Researcher: The target is an HTH araC/xylS-type domain-containing protein from Acidobacteriaceae, possibly just one domain of it. Its site combines a largely hydrophobic helical surface with loop residues, including the C-terminal tail.

Target sequence: MGIRPKLFARIARFEAALEHKVRFSLRPWSEVAHEFGYYDQMHMVHDFADFTGVTPSETLNQLEAVYVEQIKSLREQKPASTAEDPVRLVF

Starting nanobody, numbered sequentially along the chain: QVQLQESGGGLVQPGGSLRLSCAASGSGSRIIQWGWYRQAPGKQREQVATILFGVLLNYADSVKGRFTISRDNAKNTVYLQMNSLKPEDTAVYYCNALAFDSDDERFTSWGQGTQVTVSS

Modelled complex:
């Protein structure tokens, strides 16, 4: 995989932010942008548009339509449990 | 609705390379995921590689490190670069697209398949 380091970091941030919003769907996108190191929400919007061609909210809607059962399992997952293996999105 | 047309299949020796292409045509649709699948005689169709949103990649374990999926948005085309081919890679390869139409209804489209044969 010949991904440049700068692009790799952008993709990693995009994936982390998206996964976080999937898990915590009520958290405002502005808070997600701040937590994952975007300068502001508009910076995140431009980054998502570069990767997906749509807004972060529309990206989430499209992802939810594709991975309904995986997302349901992730949202029902308890933090740091010894009872069961956690379910994680695989992109 | 989206029509998919694969190309690039053929006969190749073990250790060789092939590049498959799949071009999409049609209007009013937005493709969010491209995939390559394969089916050998007598076997179930299996996922080989997918690319979601142009950046999120997934590969079957059997092809990791040998196959690369990529997308060219300008040409509305997905590719599968297949290196270090083995006889076990012999199959019909199908292109798949997951898309939304202009009414935001989800649908899938499949190509007709292209034969890849790896034989000495």
């Amino acid at each position: 995989m010949g991904i440049r380091p700068k692009l790799f970091a952008r993709i990693a941030r995009f994936e982390a932010a998206l996964e976080h919003k999937v898990r915590f769907s009520l958290r405002p996108w502005s808070e997600v942008a701040h937590e994952f190191g975007y300068y502001d929400q508009m910076h995140m919007v431009h980054d998502f548009a570069d990767f997906t061609g749509v807004t972060p909210s529309e990206t989430l809607n499209q992802l939810e339509a594709v991975y309904v059962e995986q997302i349901k399992s992730l949202r029902e997952q308890k933090p740091a449990s010894t009872a069961e293996d956690p379910v994680r999105l695989v992109f | 609705q989206v029509q998919l047309q694969e190309s690039g299949g053929g006969l190749v020796q073990p250790g060789g390379s092939l590049r498959l292409s799949c071009a999409a045509s049609g209007s009013g649709s937005r493709i969010i995921q491209w995939g390559w699948y394969r089916q050998a005689p007598g076997k179930q169709r299996e996922q080989v590689a997918t690319i979601l949103f142009g950046v999120l990649l997934n590969y079957a374990d059997s092809v990791k490190g040998r196959f690369t999926i990529s997308r060219d948005n300008a040409k509305n085309t997905v590719y599968l670069q297949m290196n270090s081919l083995k006889p076990e890679d012999t199959a019909v390869y199908y292109c798949n697209a997951l898309a939304f139409d202009s009414d935001d209804e989800r649908f899938t489209s499949w190509g007709q398949g292209t034969q890849v044969t790896v034989s000495s």

Modeller: Every structure and verdict on binding here comes from computation, not experiment. The starting design has no reliable pose, so its contacts are unknown.

Researcher: What happens with the binder substitutions I32->Y in CDR1 and F100->Y in CDR3?

Modeller: The mutant ranks worse than the start. Its pose is also uncertain, leaving no contacts to explain why.

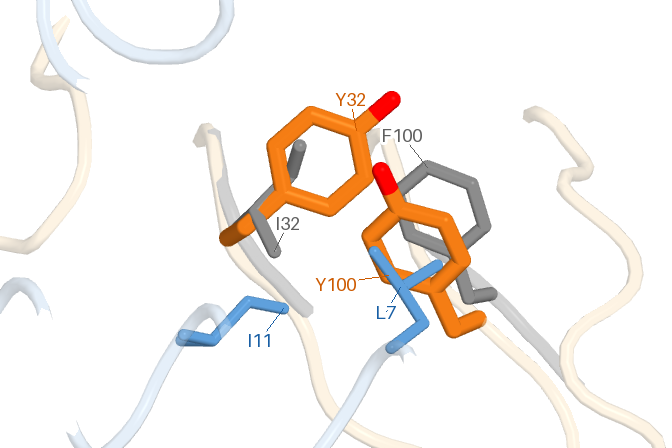
F100->Y and I32->Y near target L7 and I11, with old side chains gray, new ones orange and target residues blue. Dashes in these pictures mark polar contacts in a single prediction; only those that persist from model to model count as bonds in the text.

Researcher: And V55->R and L56->I in CDR2, with L98->Y in CDR3?

Modeller: This is a poorer predicted binder, again without a pose to interpret. The start remains the running best.

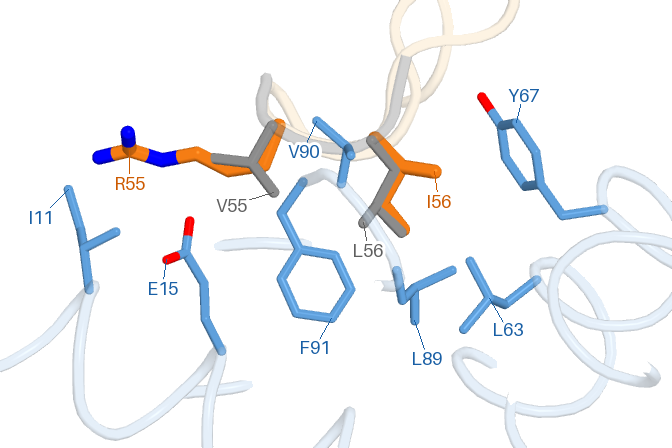
L56->I and V55->R near target I11, E15 and L89, with the old binder overlaid on the new pose.

Researcher: What about L52->I in CDR2, with F100->I and F107->Y in CDR3?

Modeller: It ranks far better and becomes the running best. A credible pose appears, with binder I52 against F91 in the target's tail and binder I100 against the target's helical Q62 and V66. Binder Y107 makes no consistent contact. The branched isoleucines may fit these surfaces well, but this mutant alone cannot apportion credit.

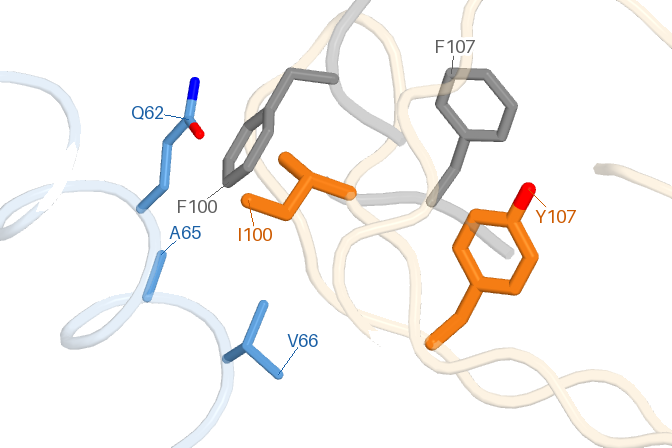
F100->I and F107->Y, with target Q62, A65 and V66.

Researcher: From there, how do F53->Q and L57->T in CDR2 fare with L98->Q?

Modeller: Binder F53 rests on target T52, T59 and L63, L57 hydrogen-bonds through its backbone to target R88, and L98 touches target V66 and Y67. The mutant ranks far worse and has no dependable pose. Making nonpolar contacts polar is a plausible cause, though no substitution is isolated.

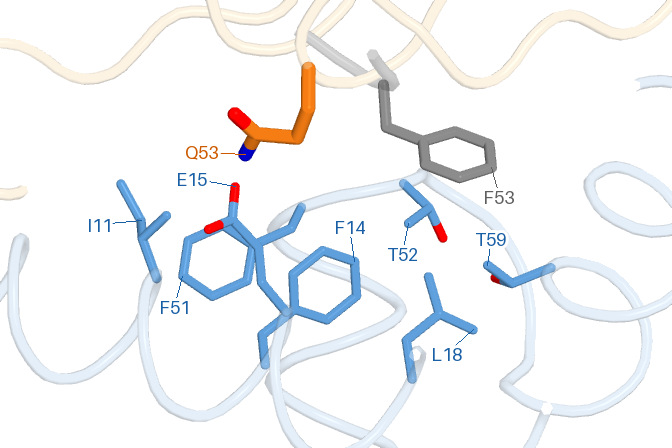
F53->Q, with target F14, F51, T52 and T59.

Researcher: What does R106->A do alone?

Modeller: This CDR3 arginine lies against target V66 and hydrogen-bonds to its backbone. Alanine gives a far poorer predicted binder, whose placement is uncertain. A methyl group cannot supply that bond or reach, suggesting that arginine anchors the loop.

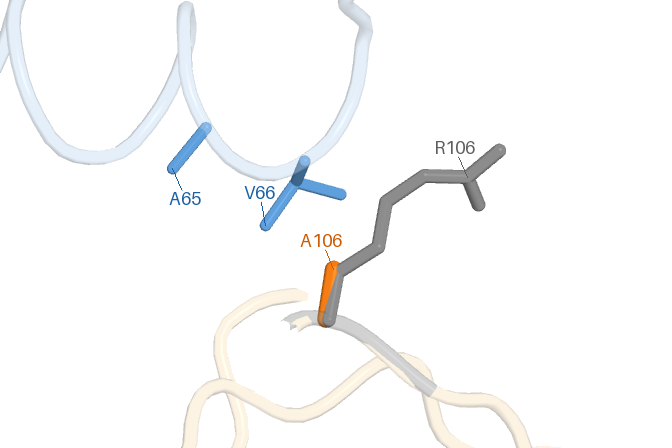
R106->A, overlaid on the earlier pose beside target A65 and V66.

Researcher: Suppose R30->H and I32->Y in CDR1 accompany F53->S?

Modeller: Binder R30 touches and hydrogen-bonds to target Q62, I32 meets target Q62 and V66, and F53 covers target T52, T59 and L63. The combination ranks far worse, with no trustworthy pose. Shorter reach, crowding by tyrosine or loss of the phenyl ring could each contribute.

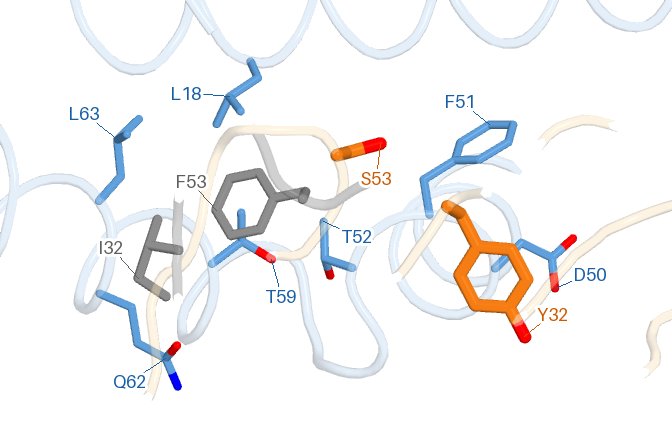
F53->S and I32->Y, with target T52, T59, Q62 and L63.

Researcher: How about W34->M in CDR1?

Modeller: The tryptophan has no persistent target contact. This mutant ranks better and is carried forward. Methionine makes no steady contact either, and binder R30 stops packing against target Q62. The contacts do not explain the gain, which may be an indirect effect on loop shape.

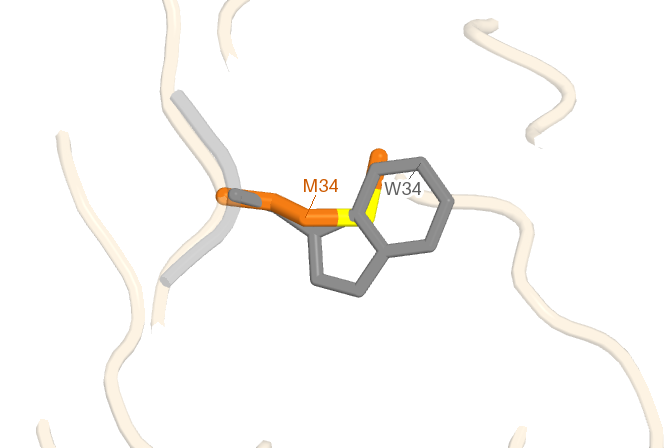
W34->M, with no target residue close enough to draw.

Researcher: What if I52->L restores the original leucine?

Modeller: Binder I52 sits against target F91. With leucine, the design ranks far worse. The side chain meets target L63 instead, binder F53 gains target L18, and binder Q33 loses its packing on target Y67. These isomers are similarly hydrophobic, so shape probably matters, and L52->I likely contributed to the earlier gain.

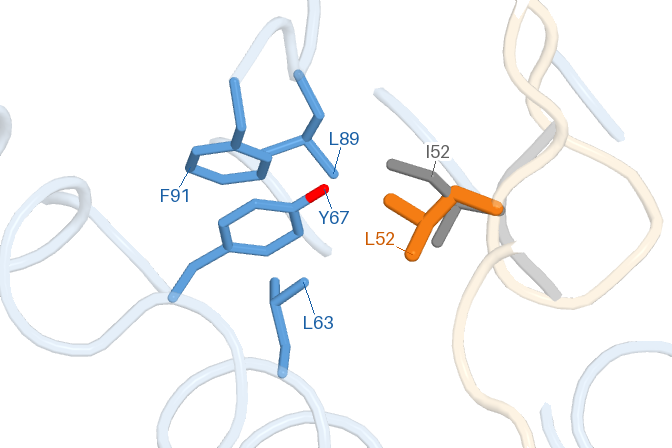
I52->L, with target L63, Y67, L89 and F91.

Researcher: And V55->F?

Modeller: Binder V55 touches target F51. Phenylalanine makes a far poorer predicted binder. The pose changes, placing the ring against target L18, E19, V22 and L74. It may be too large for valine's place, and finding new neighbours does not compensate.

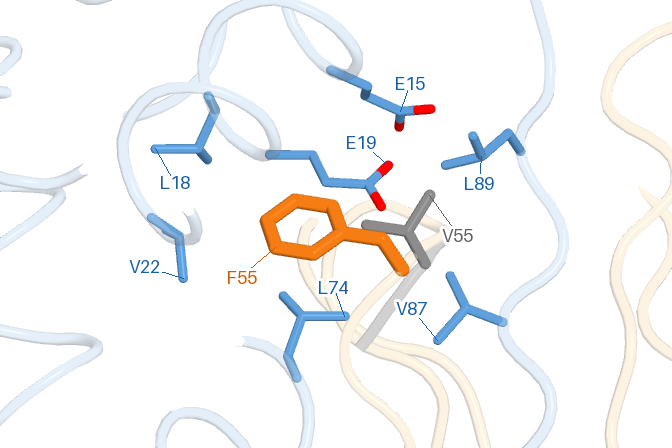
V55->F near target L18, E19, V22 and L74, with the old binder overlaid on the new pose.

Researcher: What follows from L56->Q next door?

Modeller: Binder L56 nestles against target F14, E15 and L89. The mutant ranks far worse and cannot be placed reliably. Glutamine is roughly similar in size, but its amide probably suits this partly nonpolar patch poorly, since burying it costs hydrogen bonds to water.

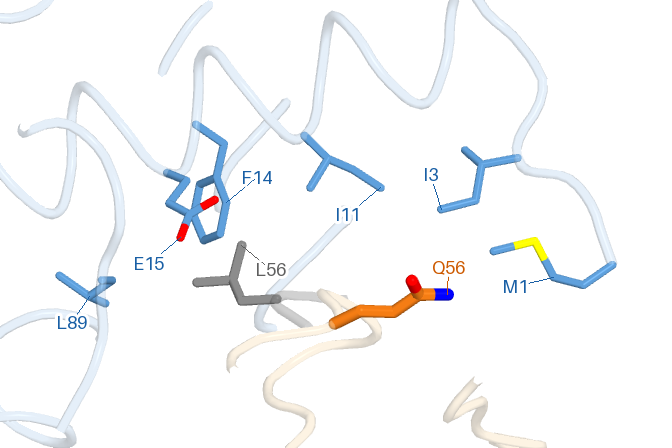
L56->Q, overlaid on the earlier pose near target F14, E15 and L89.

Researcher: How do I32->V and L57->Q do together?

Modeller: Binder I32 contacts target Q62 and V66, while L57 has its backbone bond to target R88. The pair yields a better predicted binder, now the running best. Binder V32 retains only target V66, Q57 keeps the backbone bond, and binder R30 gains a salt bridge to target E58. The smaller valine might let CDR1 settle differently, but either substitution could be responsible.

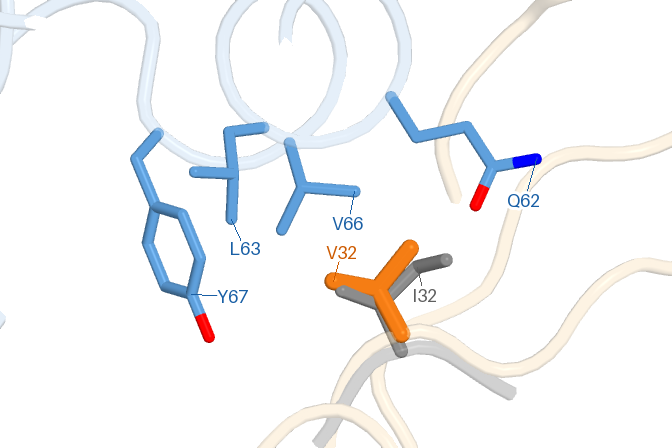
I32->V, with target Q62, L63, V66 and Y67.

Researcher: Then what about V32->D?

Modeller: That valine leans on target V66. Aspartate ranks far worse, leaving the pose unresolved. Pressing a charge against a hydrophobic side chain is probably costly.

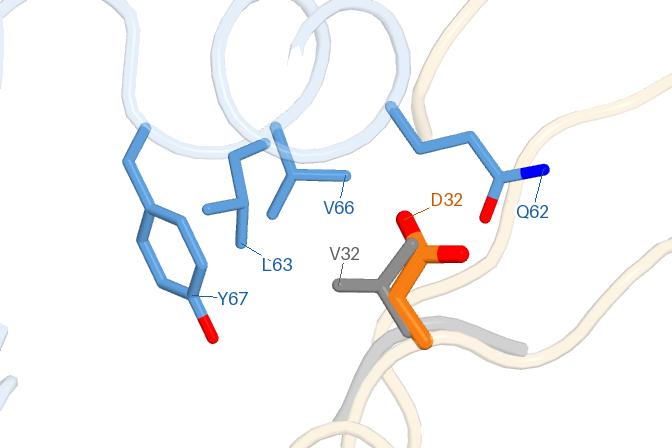
V32->D, overlaid on the earlier pose near target Q62, V66 and Y67.

Researcher: How does F53->L fare by itself?

Modeller: The binder's ring spans target T52, T59 and L63. Its replacement produces a far poorer predicted binder with no clear pose. Leucine is still nonpolar, so the ring's breadth or flatness seems important. That also fits the mutants carrying glutamine or serine here.

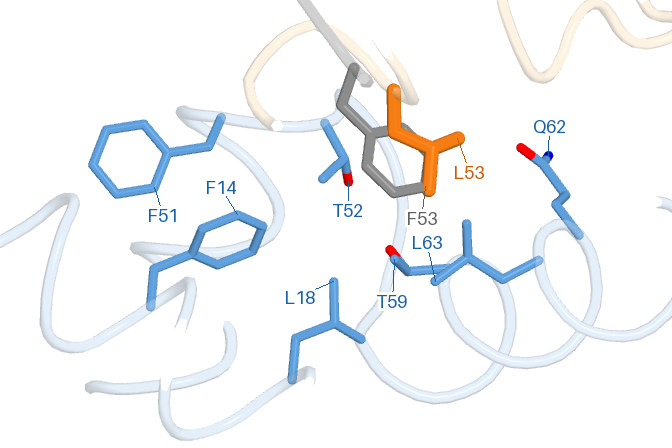
F53->L, with target T52, T59 and L63.

Researcher: And I52->M?

Modeller: Isoleucine still touches target F91 in the running best. Methionine ranks far worse. It contacts target L63 and Y67 instead, and binder F53 again picks up target L18. Both leucine and methionine lack isoleucine's branch next to the backbone, which may help hold the side chain toward the target's tail.

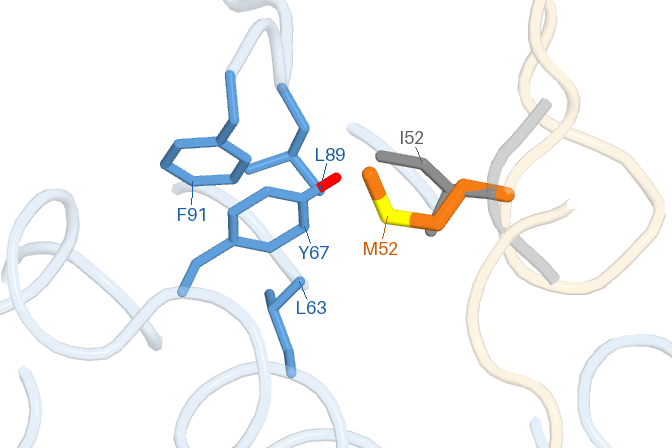
I52->M, with target L63, Y67, L89 and F91.

Researcher: What does I100->H change?

Modeller: Binder I100 now lies across target Q62, A65 and V66. The mutant is a poorer predicted binder. Histidine keeps only target A65, and the salt bridge from binder R30 to target E58 disappears. A flat, polar ring seems to match this helix less well.

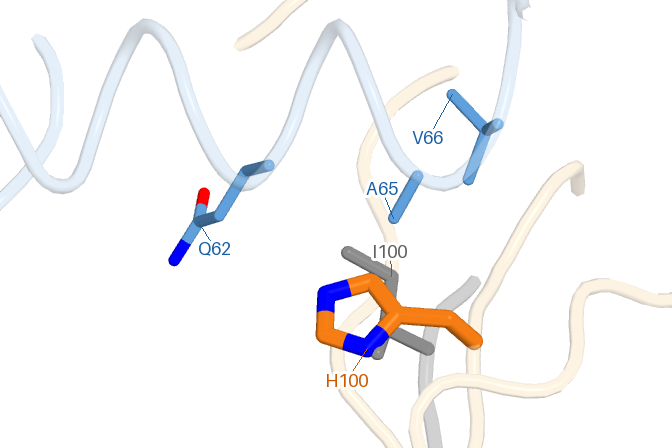
I100->H, with target Q62, A65 and V66.

Researcher: What about combining L56->R, Q57->L and L98->W?

Modeller: Binder L56 touches target F14 and E15, Q57 bonds through its backbone to target R88, and L98 meets target V66 and Y67. This mutant ranks far worse and lacks a convincing pose. Leucine at binder position 57 supported a pose before, so arginine's charge or tryptophan's bulk is more suspect, though neither is isolated.

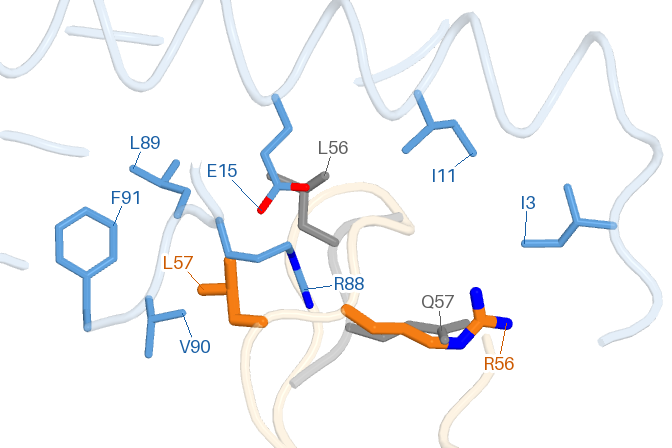
L56->R and Q57->L, overlaid on the earlier pose near target E15, R88 and L89.

Researcher: Which design is best overall?

Modeller: The one carrying I32->V, W34->M, L52->I, L57->Q, F100->I and F107->Y. It ranks far better than the start, and its interface is predicted with confidence.

Final sequence: QVQLQESGGGLVQPGGSLRLSCAASGSGSRIVQMGWYRQAPGKQREQVATIIFGVLQNYADSVKGRFTISRDNAKNTVYLQMNSLKPEDTAVYYCNALAIDSDDERYTSWGQGTQVTVSS

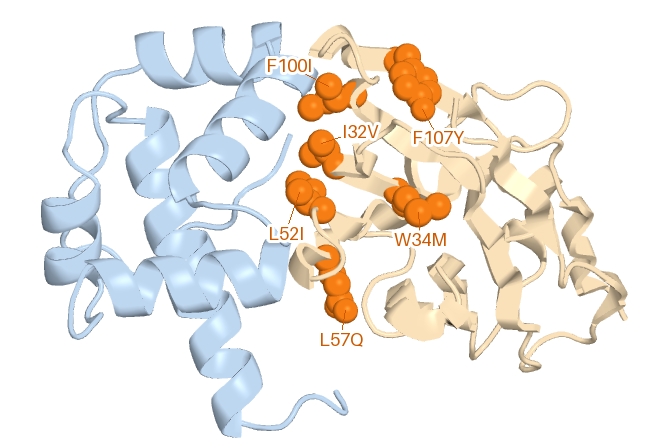
The final complex, with the target pale blue, the binder pale orange and side chains that differ from the start as orange spheres.

Researcher: So what does this target want from a binder?

Modeller: The predictions favor closely fitted nonpolar side chains. In CDR2, that means isoleucine at 52 against target F91, phenylalanine at 53 over target T52, T59 and L63, a small valine at 55 against target F51, and leucine at 56 against target F14 and E15. The binder's aliphatic V32, L98 and I100 gather around target V66.

Polar links complete the modelled interface: binder R106 to the backbone of target V66, R30 to target E58, Q33 to target Y67, and both N58 and the Q57 backbone to target R88. Methionine is favored over tryptophan at binder position 34, without steady contact.

The predictions argue against charged or polar replacements at binder positions 32, 56 and 100, a bulky ring at 55, and trimming R106. Even conservative swaps, such as leucine at 52 or 53, are strongly disfavored, so shape appears to matter as well as hydrophobicity.